Recognition of an Armatimonas rubrerythrin domain by a minibinder

The surface covered by the binder is a helical face of the rubrerythrin diiron-binding domain-containing protein from Armatimonas, where nonpolar residues lie among charged side chains and histidines. The 92-residue minibinder lays its third helix across this face, with the fourth alongside. All structures and effects on binding described here are estimates from a structure prediction model, not measurements.

Target sequence: MQQNGGADMMTQSALTSVLREVRTTAAFYEQAARRFGRASAFAELAQDERRHERLVLALLKTYRIAAPKPPPPLPLPKTLPEALQQSVRLEKHTVAECDHYLRFLKAREIVDLFGAIRVSARELHLPRLQKKLGTDSPSHLSPAQVHRLDQKLNKRR

Starting binder: MASSSEEEALKARFKELREKLKEEVKKLKAGDSSSLEAIFSLLEEMKEVAKASENYRPVDDMIILIYFLSAYDSPRGKELLDEQLDAFFRSP

Modelled complex:
């Protein structure tokens, strides 16, 4: 009985946490695309995040988990470099979240989707964003950075 | 100059690979599961060609497809992969 509840809770926590992550990131990129140009990288990044969102929502339906309300949007920084820096932080947080849940999840379709989201963030989005910033640096947040960002994201509930 | 000629070659290569992918997907949907390995190899090369030419738009779709290929052995995984393949080819 408790093992079934534990497996359901881990699945529910994983799906709802990543859903919140991709919704926050998609909305941020959509705002950035409007401010900094619809032909910008941000429009394509937003499209990718909304694709991830649709796939996570489909899994929520499969597991009969009610989809939470979308989180309020993050404020958009005033300048492009600041928006790119925030984008890097969001993508690093996505990698860290997926890494966390992939250590425990066993359901094949969830593992496949979280793996794809992680690779998209680490191998596609981050290099693209960091090239625009002119940085050569890293694909993940430290544990302290993850904790600070989690606090920020949770306070917006 | 040289990057312009190289970029044109990469665009042509991507188009060629996309047509080969369509053919392998048709074989897969007709029941030839041996096409899965060819599809994986095609998607991996297409992903690298697209990134090399800074054609980033289709890359996330290909990442998703690569990760879902292993799911084709179950009815639910097959349905999910088919949905992703259909969406991929609907994109311009």

Each mutant is made from, and compared with, the current lead, initially the starting binder. Replacements are always in the binder, and they arrive in groups, so individual effects can only be inferred.

1. The first mutant combines Y56→D, I64→E and Q84→W. In helix 3, Y56 rests on target L124 and R128, and I64 on target R51 and L55; Q84, in helix 4, grazes target L55. Per the model, these replacements probably impair recognition severely. No reliable complex emerges, perhaps because carboxylates are poor substitutes for side chains that cover leucines.

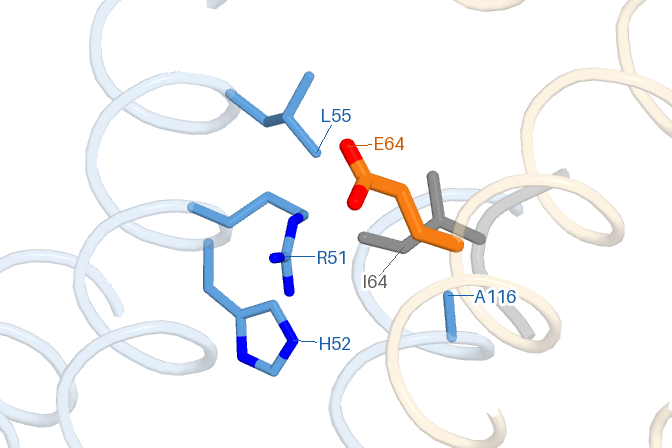
I64→E overlaid on the earlier pose near target R51, H52 and L55, with the old side chain gray, the new orange and target residues blue. Only one of the repeated predictions is pictured each time, with dashes for its possible hydrogen bonds; the text goes by what most predictions agree on, which may be fewer bonds.

2. D61→G and D73→N alter residues that form salt bridges with target R51 and R108, respectively, while I63→M alters one lying against target A116, V119, S120 and L124. In our computational screen, the mutant is predicted to bind far more weakly. Its placement is uncertain; lost charge pairing and a helix-destabilizing glycine may both contribute.

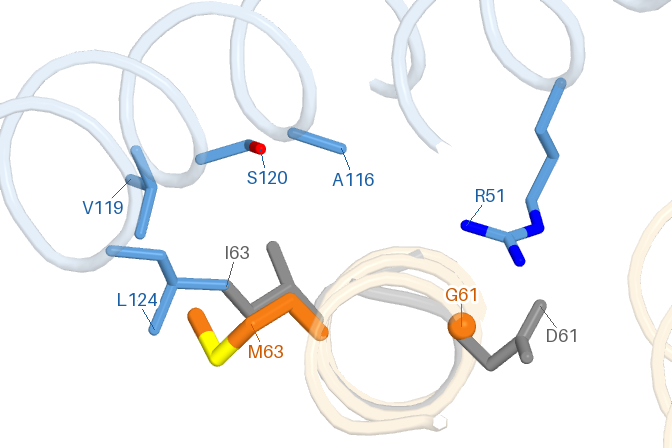
I63→M and D61→G with target R51, A116, V119 and L124.

3. R57→K, D60→E and I64→V all fall in helix 3. R57 brushes target E44, Q47 and D48. D60, close to the like-charged target D48, pairs with target R51 and hydrogen-bonds to target H52 and S120. I64 covers target R51 and L55. The mutant's predicted affinity decreases sharply. E60 keeps the hydrogen bonds but not the salt bridge, and V64 no longer reaches target L55, suggesting that side-chain length matters here.

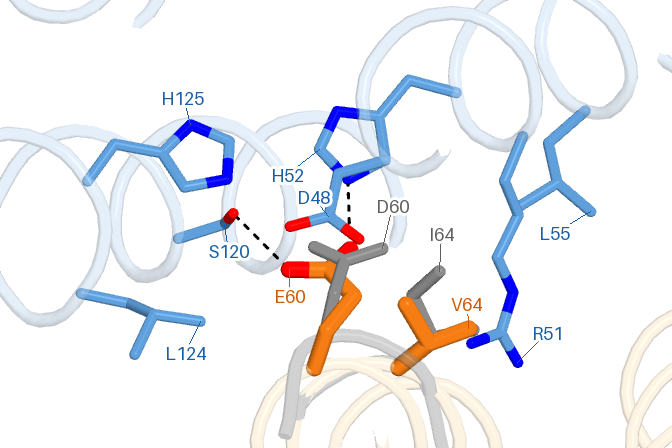
D60→E and I64→V with target D48, R51, H52, L55 and S120.

4. This mutant carries S70→Q, A71→S and S91→Q. At the end of helix 3, S70 makes a backbone hydrogen bond with target R108, and A71 skims target R108 and D112; S91, in the tail, has no steady partner. Binding-wise, the mutant is predicted to be improved, and it becomes the current lead. S71 hydrogen-bonds to target D112, a plausible source of the gain, while both glutamines make only glancing contact. Binder R76 gains contact with target E109, although binder D73 loses its salt bridge.

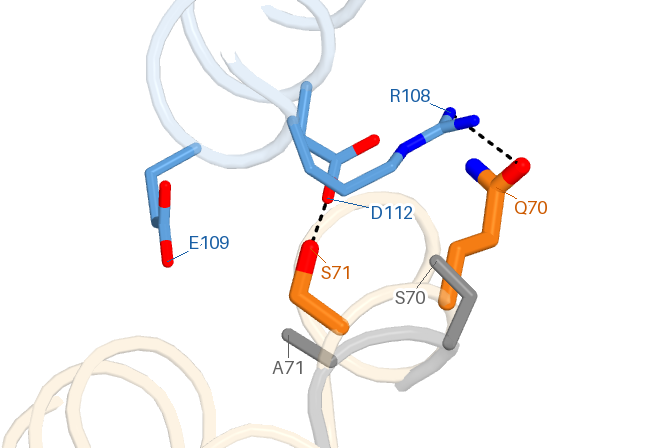
A71→S and S70→Q with target R108, E109 and D112.

5. D60→R reverses the charge beside target D48 and R51. It comes with F68→V, where the helix 3 ring touches target L55, D112 and L113, and R76→L, where the helix 4 arginine contacts target T62 and E109. Per the model, recognition probably suffers badly. The binder shifts: R60 pairs with target D48 but faces the like-charged R51 and forfeits the hydrogen bonds, while V68 loses steady contact. L76 finds target L59, which apparently does not compensate.

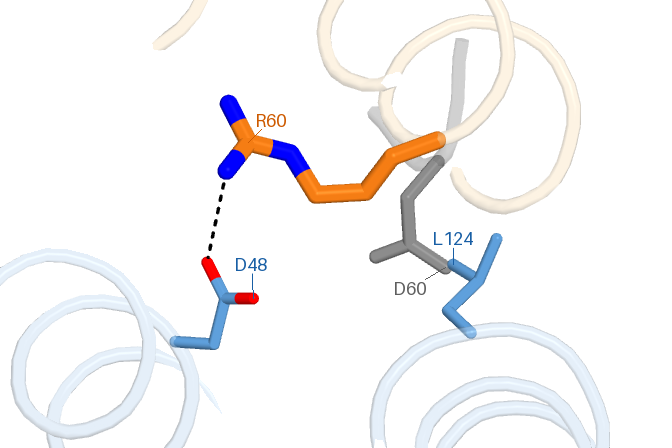
D60→R with target D48 and L124, the old binder overlaid on the new pose.

6. E54→D, R57→K and R76→K all preserve charge. E54, in a loop, pairs with target K131; R57 brushes target E44 and D48; R76 hydrogen-bonds to target T62. Our computational screen predicts essentially unchanged binding, and the current lead stays. D54 loses its salt bridge, K57 remains marginal, and K76 lies against target T62 and E109. These peripheral interactions seem dispensable, though the restored pairing of binder D73 with target R108 may offset a loss.

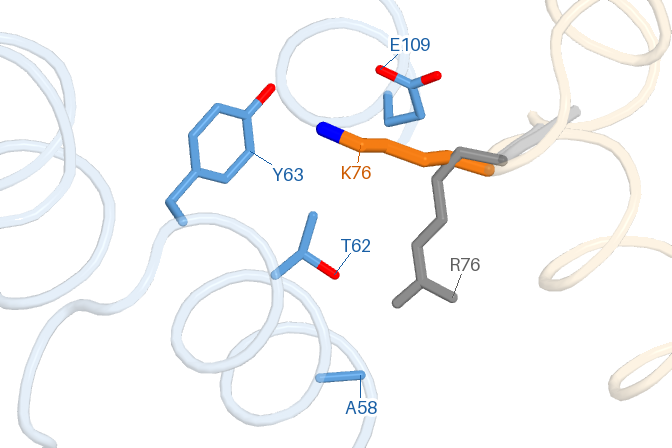
R76→K with target A58, T62 and E109.

7. E54→V changes the partner of target K131, while I63→N and I64→T change the isoleucines over target A116, V119 and S120 and over target R51 and L55. Predicted affinity for the target falls steeply. V54 has no steady partner, N63 retains only target V119, and T64 merely grazes target A116. Since mutant 6 tolerates losing the K131 bridge, poorer nonpolar packing is the likelier cause.

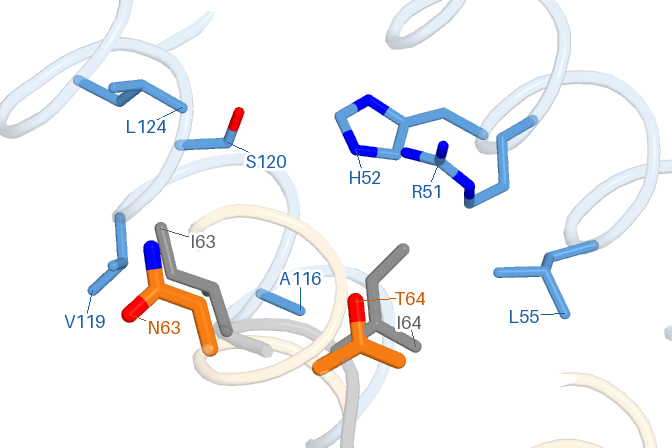
I63→N and I64→T with target R51, L55, A116 and V119.

8. The replacements are V59→Q, D61→A and Q70→H, all in helix 3. V59 touches target L124, D61 pairs with target R51, and Q70 skims target R108 and D112. Binding-wise, the mutant is predicted to be greatly impaired. The model cannot place it with confidence. As in mutant 2, the carboxylate at 61 is gone, and a polar amide may also suit the target leucine poorly.

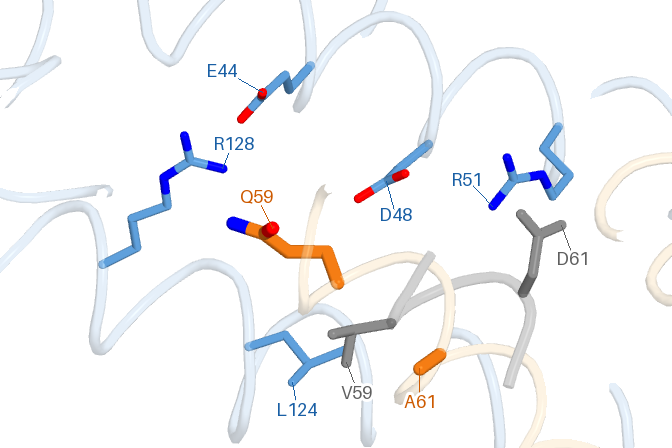
V59→Q and D61→A with target R51, L124 and R128.

9. K51→E changes a helix 2 residue that grazes target E123. With it come I63→Q, over target A116, V119 and S120, and I64→A, over target R51 and L55. Per the model, recognition probably deteriorates drastically. No dependable arrangement is found, consistent with a need for nonpolar bulk in the middle of helix 3.

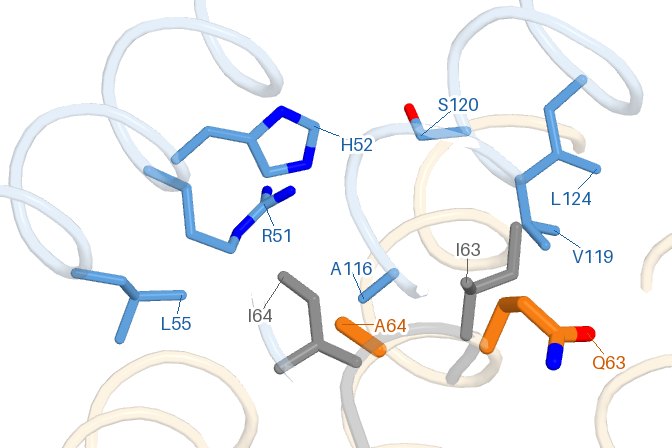
I63→Q and I64→A with target R51, L55, A116 and V119.

10. This mutant joins E54→F, Y56→E and F68→I. The original residues meet target K131, target L124 and R128, and target L55, D112 and L113, respectively. In our computational screen, it is predicted to weaken binding greatly. The binding mode is unresolved. Losing the tyrosine's flat surface may matter, as may putting a β-branched residue, less comfortable in a helix, at 68.

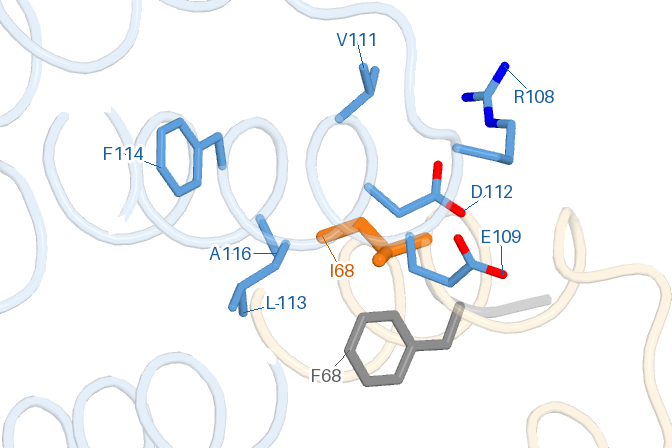
F68→I overlaid on the earlier pose, with target D112, L113 and A116.

11. A38→I lies in helix 2, without steady target contact. It accompanies D60→N, in the polar network of target D48, R51, H52 and S120, and F68→L, beside target L55, D112 and L113. Predicted affinity is roughly maintained, and the current lead is kept. Neither I38 nor L68 engages the target steadily. N60 preserves the hydrogen bonds to target H52 and S120, giving up both the salt bridge and the repulsion from target D48. Size and hydrogen bonding may count for more than charge here.

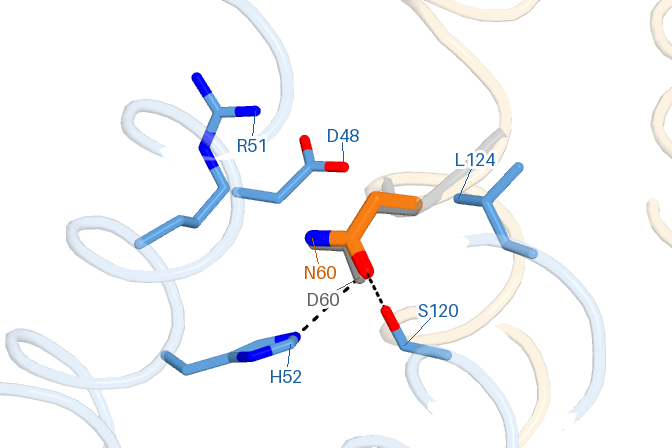
D60→N with target D48, R51, H52 and S120.

12. R57→K, D60→L and F68→Y alter the light contact with target E44 and D48, the hydrogen-bond partner of target H52 and S120, and the ring beside target L113. Binding-wise, the mutant is predicted to be much impaired. The binder moves, bringing K57 near the like-charged target R51 and leaving Y68 just grazing target L55. L60 touches target R51 and H52 but cannot hydrogen-bond through its side chain, a likely liability.

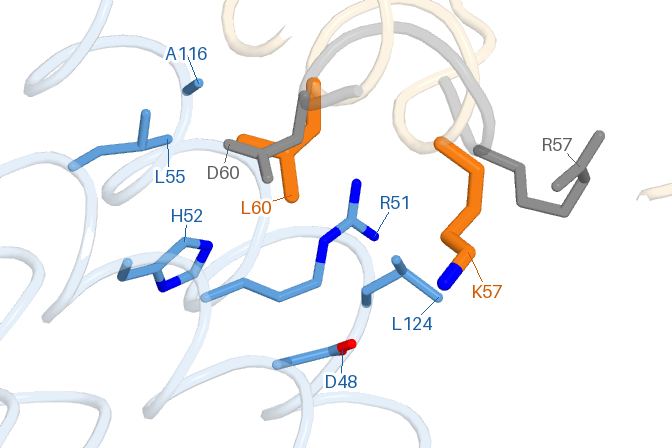
D60→L and R57→K with target D48, R51, H52 and L124, the old binder overlaid on the new pose.

13. Q70→L changes a residue skimming target R108 and D112; in helix 4, G77→L and L80→M change residues that graze and lie against target E109, respectively. Per the model, recognition is probably badly compromised. No convincing complex forms. Added nonpolar bulk may suit this charged edge poorly, but the light original contacts explain little.

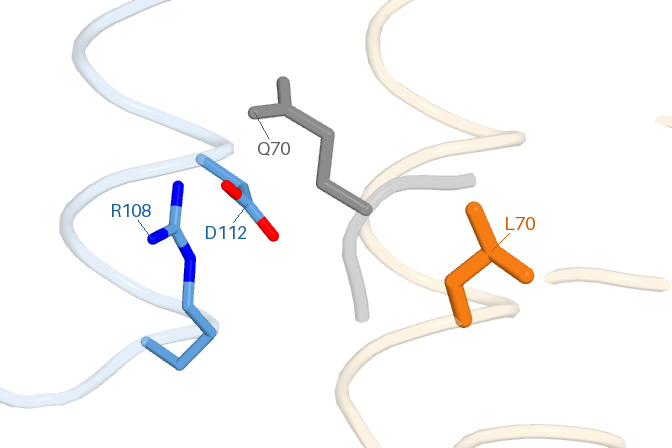
Q70→L overlaid on the earlier pose, with target R108 and D112.

14. Here I63→V is combined with Y67→F and G77→K. I63 covers target A116, V119 and S120; Y67, a turn further along, lies over target D112, G115, A116 and V119; G77 grazes target E109. Our computational screen predicts weaker binding. F67 keeps the tyrosine's contacts, and K77 gains a salt bridge with target D112. However, V63 loses target S120 and binder L80 leaves target E109, so thinner packing or crowding by the lysine may be responsible.

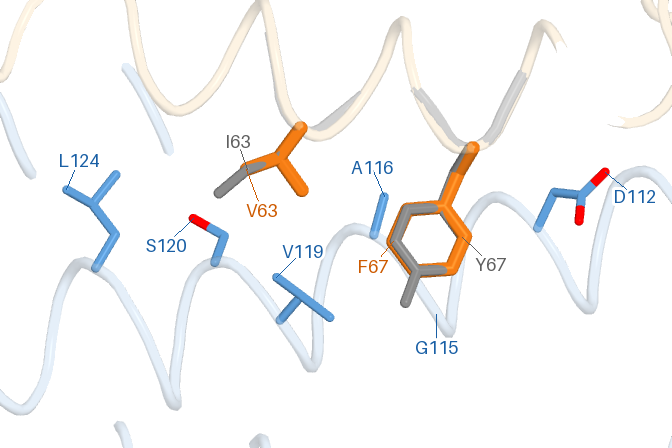
Y67→F and I63→V with target D112, G115, A116, V119 and S120.

15. K51→E and R57→I change residues that brush target E123 and target E44 and D48, respectively, while Q84→R changes one resting on target L55. The mutant's predicted affinity drops markedly, and no trustworthy pose results. Each replacement could worsen the charge balance: E51 is near a target glutamate, I57 removes a cation near target acids, and R84 may approach target R51.

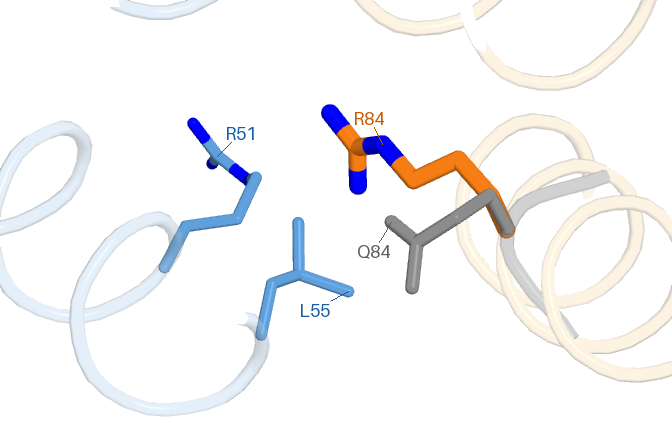
Q84→R overlaid on the earlier pose, with target R51 and L55.

16. R57→P, Y67→F and F68→L affect the arginine brushing target E44 and D48, the ring over target G115 and A116, and the ring touching target L55, D112 and L113. Binding-wise, the mutant is predicted to be improved, and it takes over as the current lead. P57 settles against target E44, F67 retains the tyrosine's contacts, and L68 touches target L113; binder I64 also gains target H52. Proline may steady the start of helix 3, but no mutant isolates its effect, and the other two replacements have each appeared without a gain.

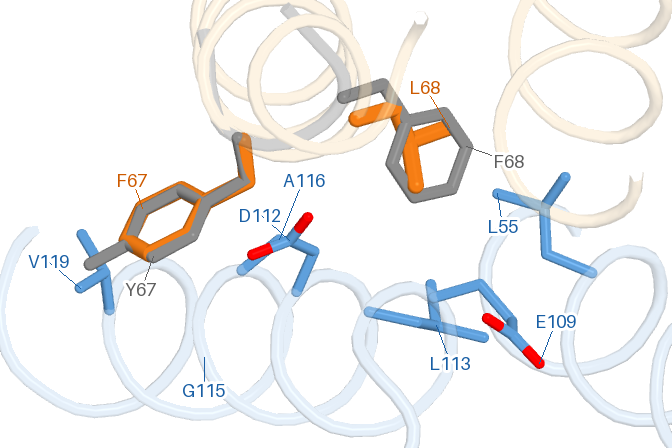
Y67→F and F68→L with target D112, L113, G115, A116 and V119.

17. The next replacements are S71→D, R76→A and G77→L. S71 touches target R108 and hydrogen-bonds to target D112, R76 lies against target T62 and E109, and G77 grazes target E109. Per the model, recognition probably weakens severely. The binder has no well-defined position. A carboxylate at 71 would be expected to repel target D112, and the helix 4 changes may compound this.

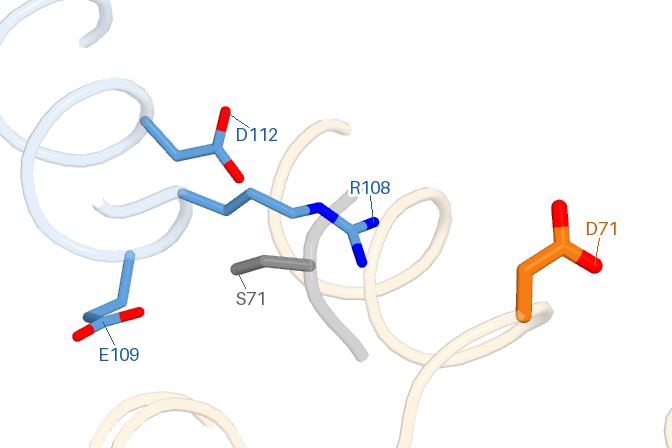
S71→D overlaid on the earlier pose, with target R108, E109 and D112.

18. L68→V, S71→T and S74→I change the contact with target L113, the hydrogen-bond partner of target D112, and a loop residue skimming target R108 and E109. In our computational screen, the mutant is predicted to bind far more weakly. Its docking is ambiguous. Threonine keeps a hydroxyl, but these β-branched side chains may fit poorly around the end of helix 3.

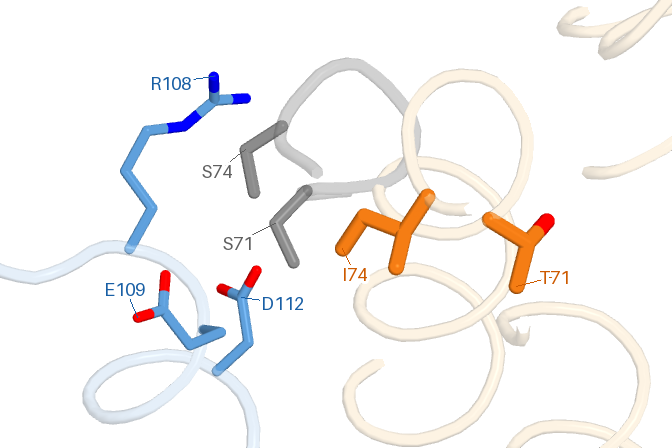
S71→T and S74→I overlaid on the earlier pose, with target R108, E109 and D112.

The best design overall is mutant 16, which carries R57→P, Y67→F, F68→L, S70→Q, A71→S and S91→Q. It has a confidently modelled interface and is predicted to bind better than the starting design.

Final binder: MASSSEEEALKARFKELREKLKEEVKKLKAGDSSSLEAIFSLLEEMKEVAKASENYPPVDDMIILIFLLQSYDSPRGKELLDEQLDAFFRQP

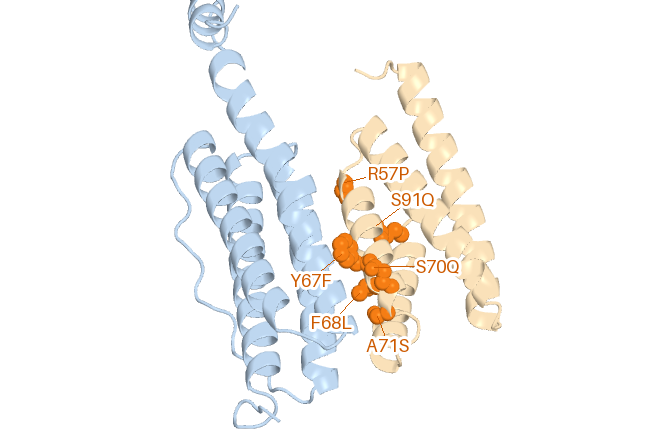
The final complex, with the target pale blue, the binder pale orange and side chains that differ from the start as orange spheres.

What the predictions favor on this target is a helix with nonpolar central contacts and closely matched polar ones around them. Binder I63 and I64 cover target A116, V119, L124, H52 and L55; an aromatic ring at 67 lies over target G115 and A116; and Y56 and V59 meet target L124. Position 68 accepts leucine or phenylalanine. Position 60 suits aspartate or asparagine, hydrogen-bonding to target H52 and S120, while D61 pairs with target R51 and S71 offers a small hydroxyl to target D112. Proline at 57 is compatible with the best fit.

With the caution that no replacement is tested alone, the predictions argue against smaller or polar residues at 63 and 64, acids at 56 or 71, loss of the carboxylate at 61, longer or nonpolar side chains at 60, β-branching at 68 and bulk at 77. A new salt bridge does not by itself ensure better predicted binding.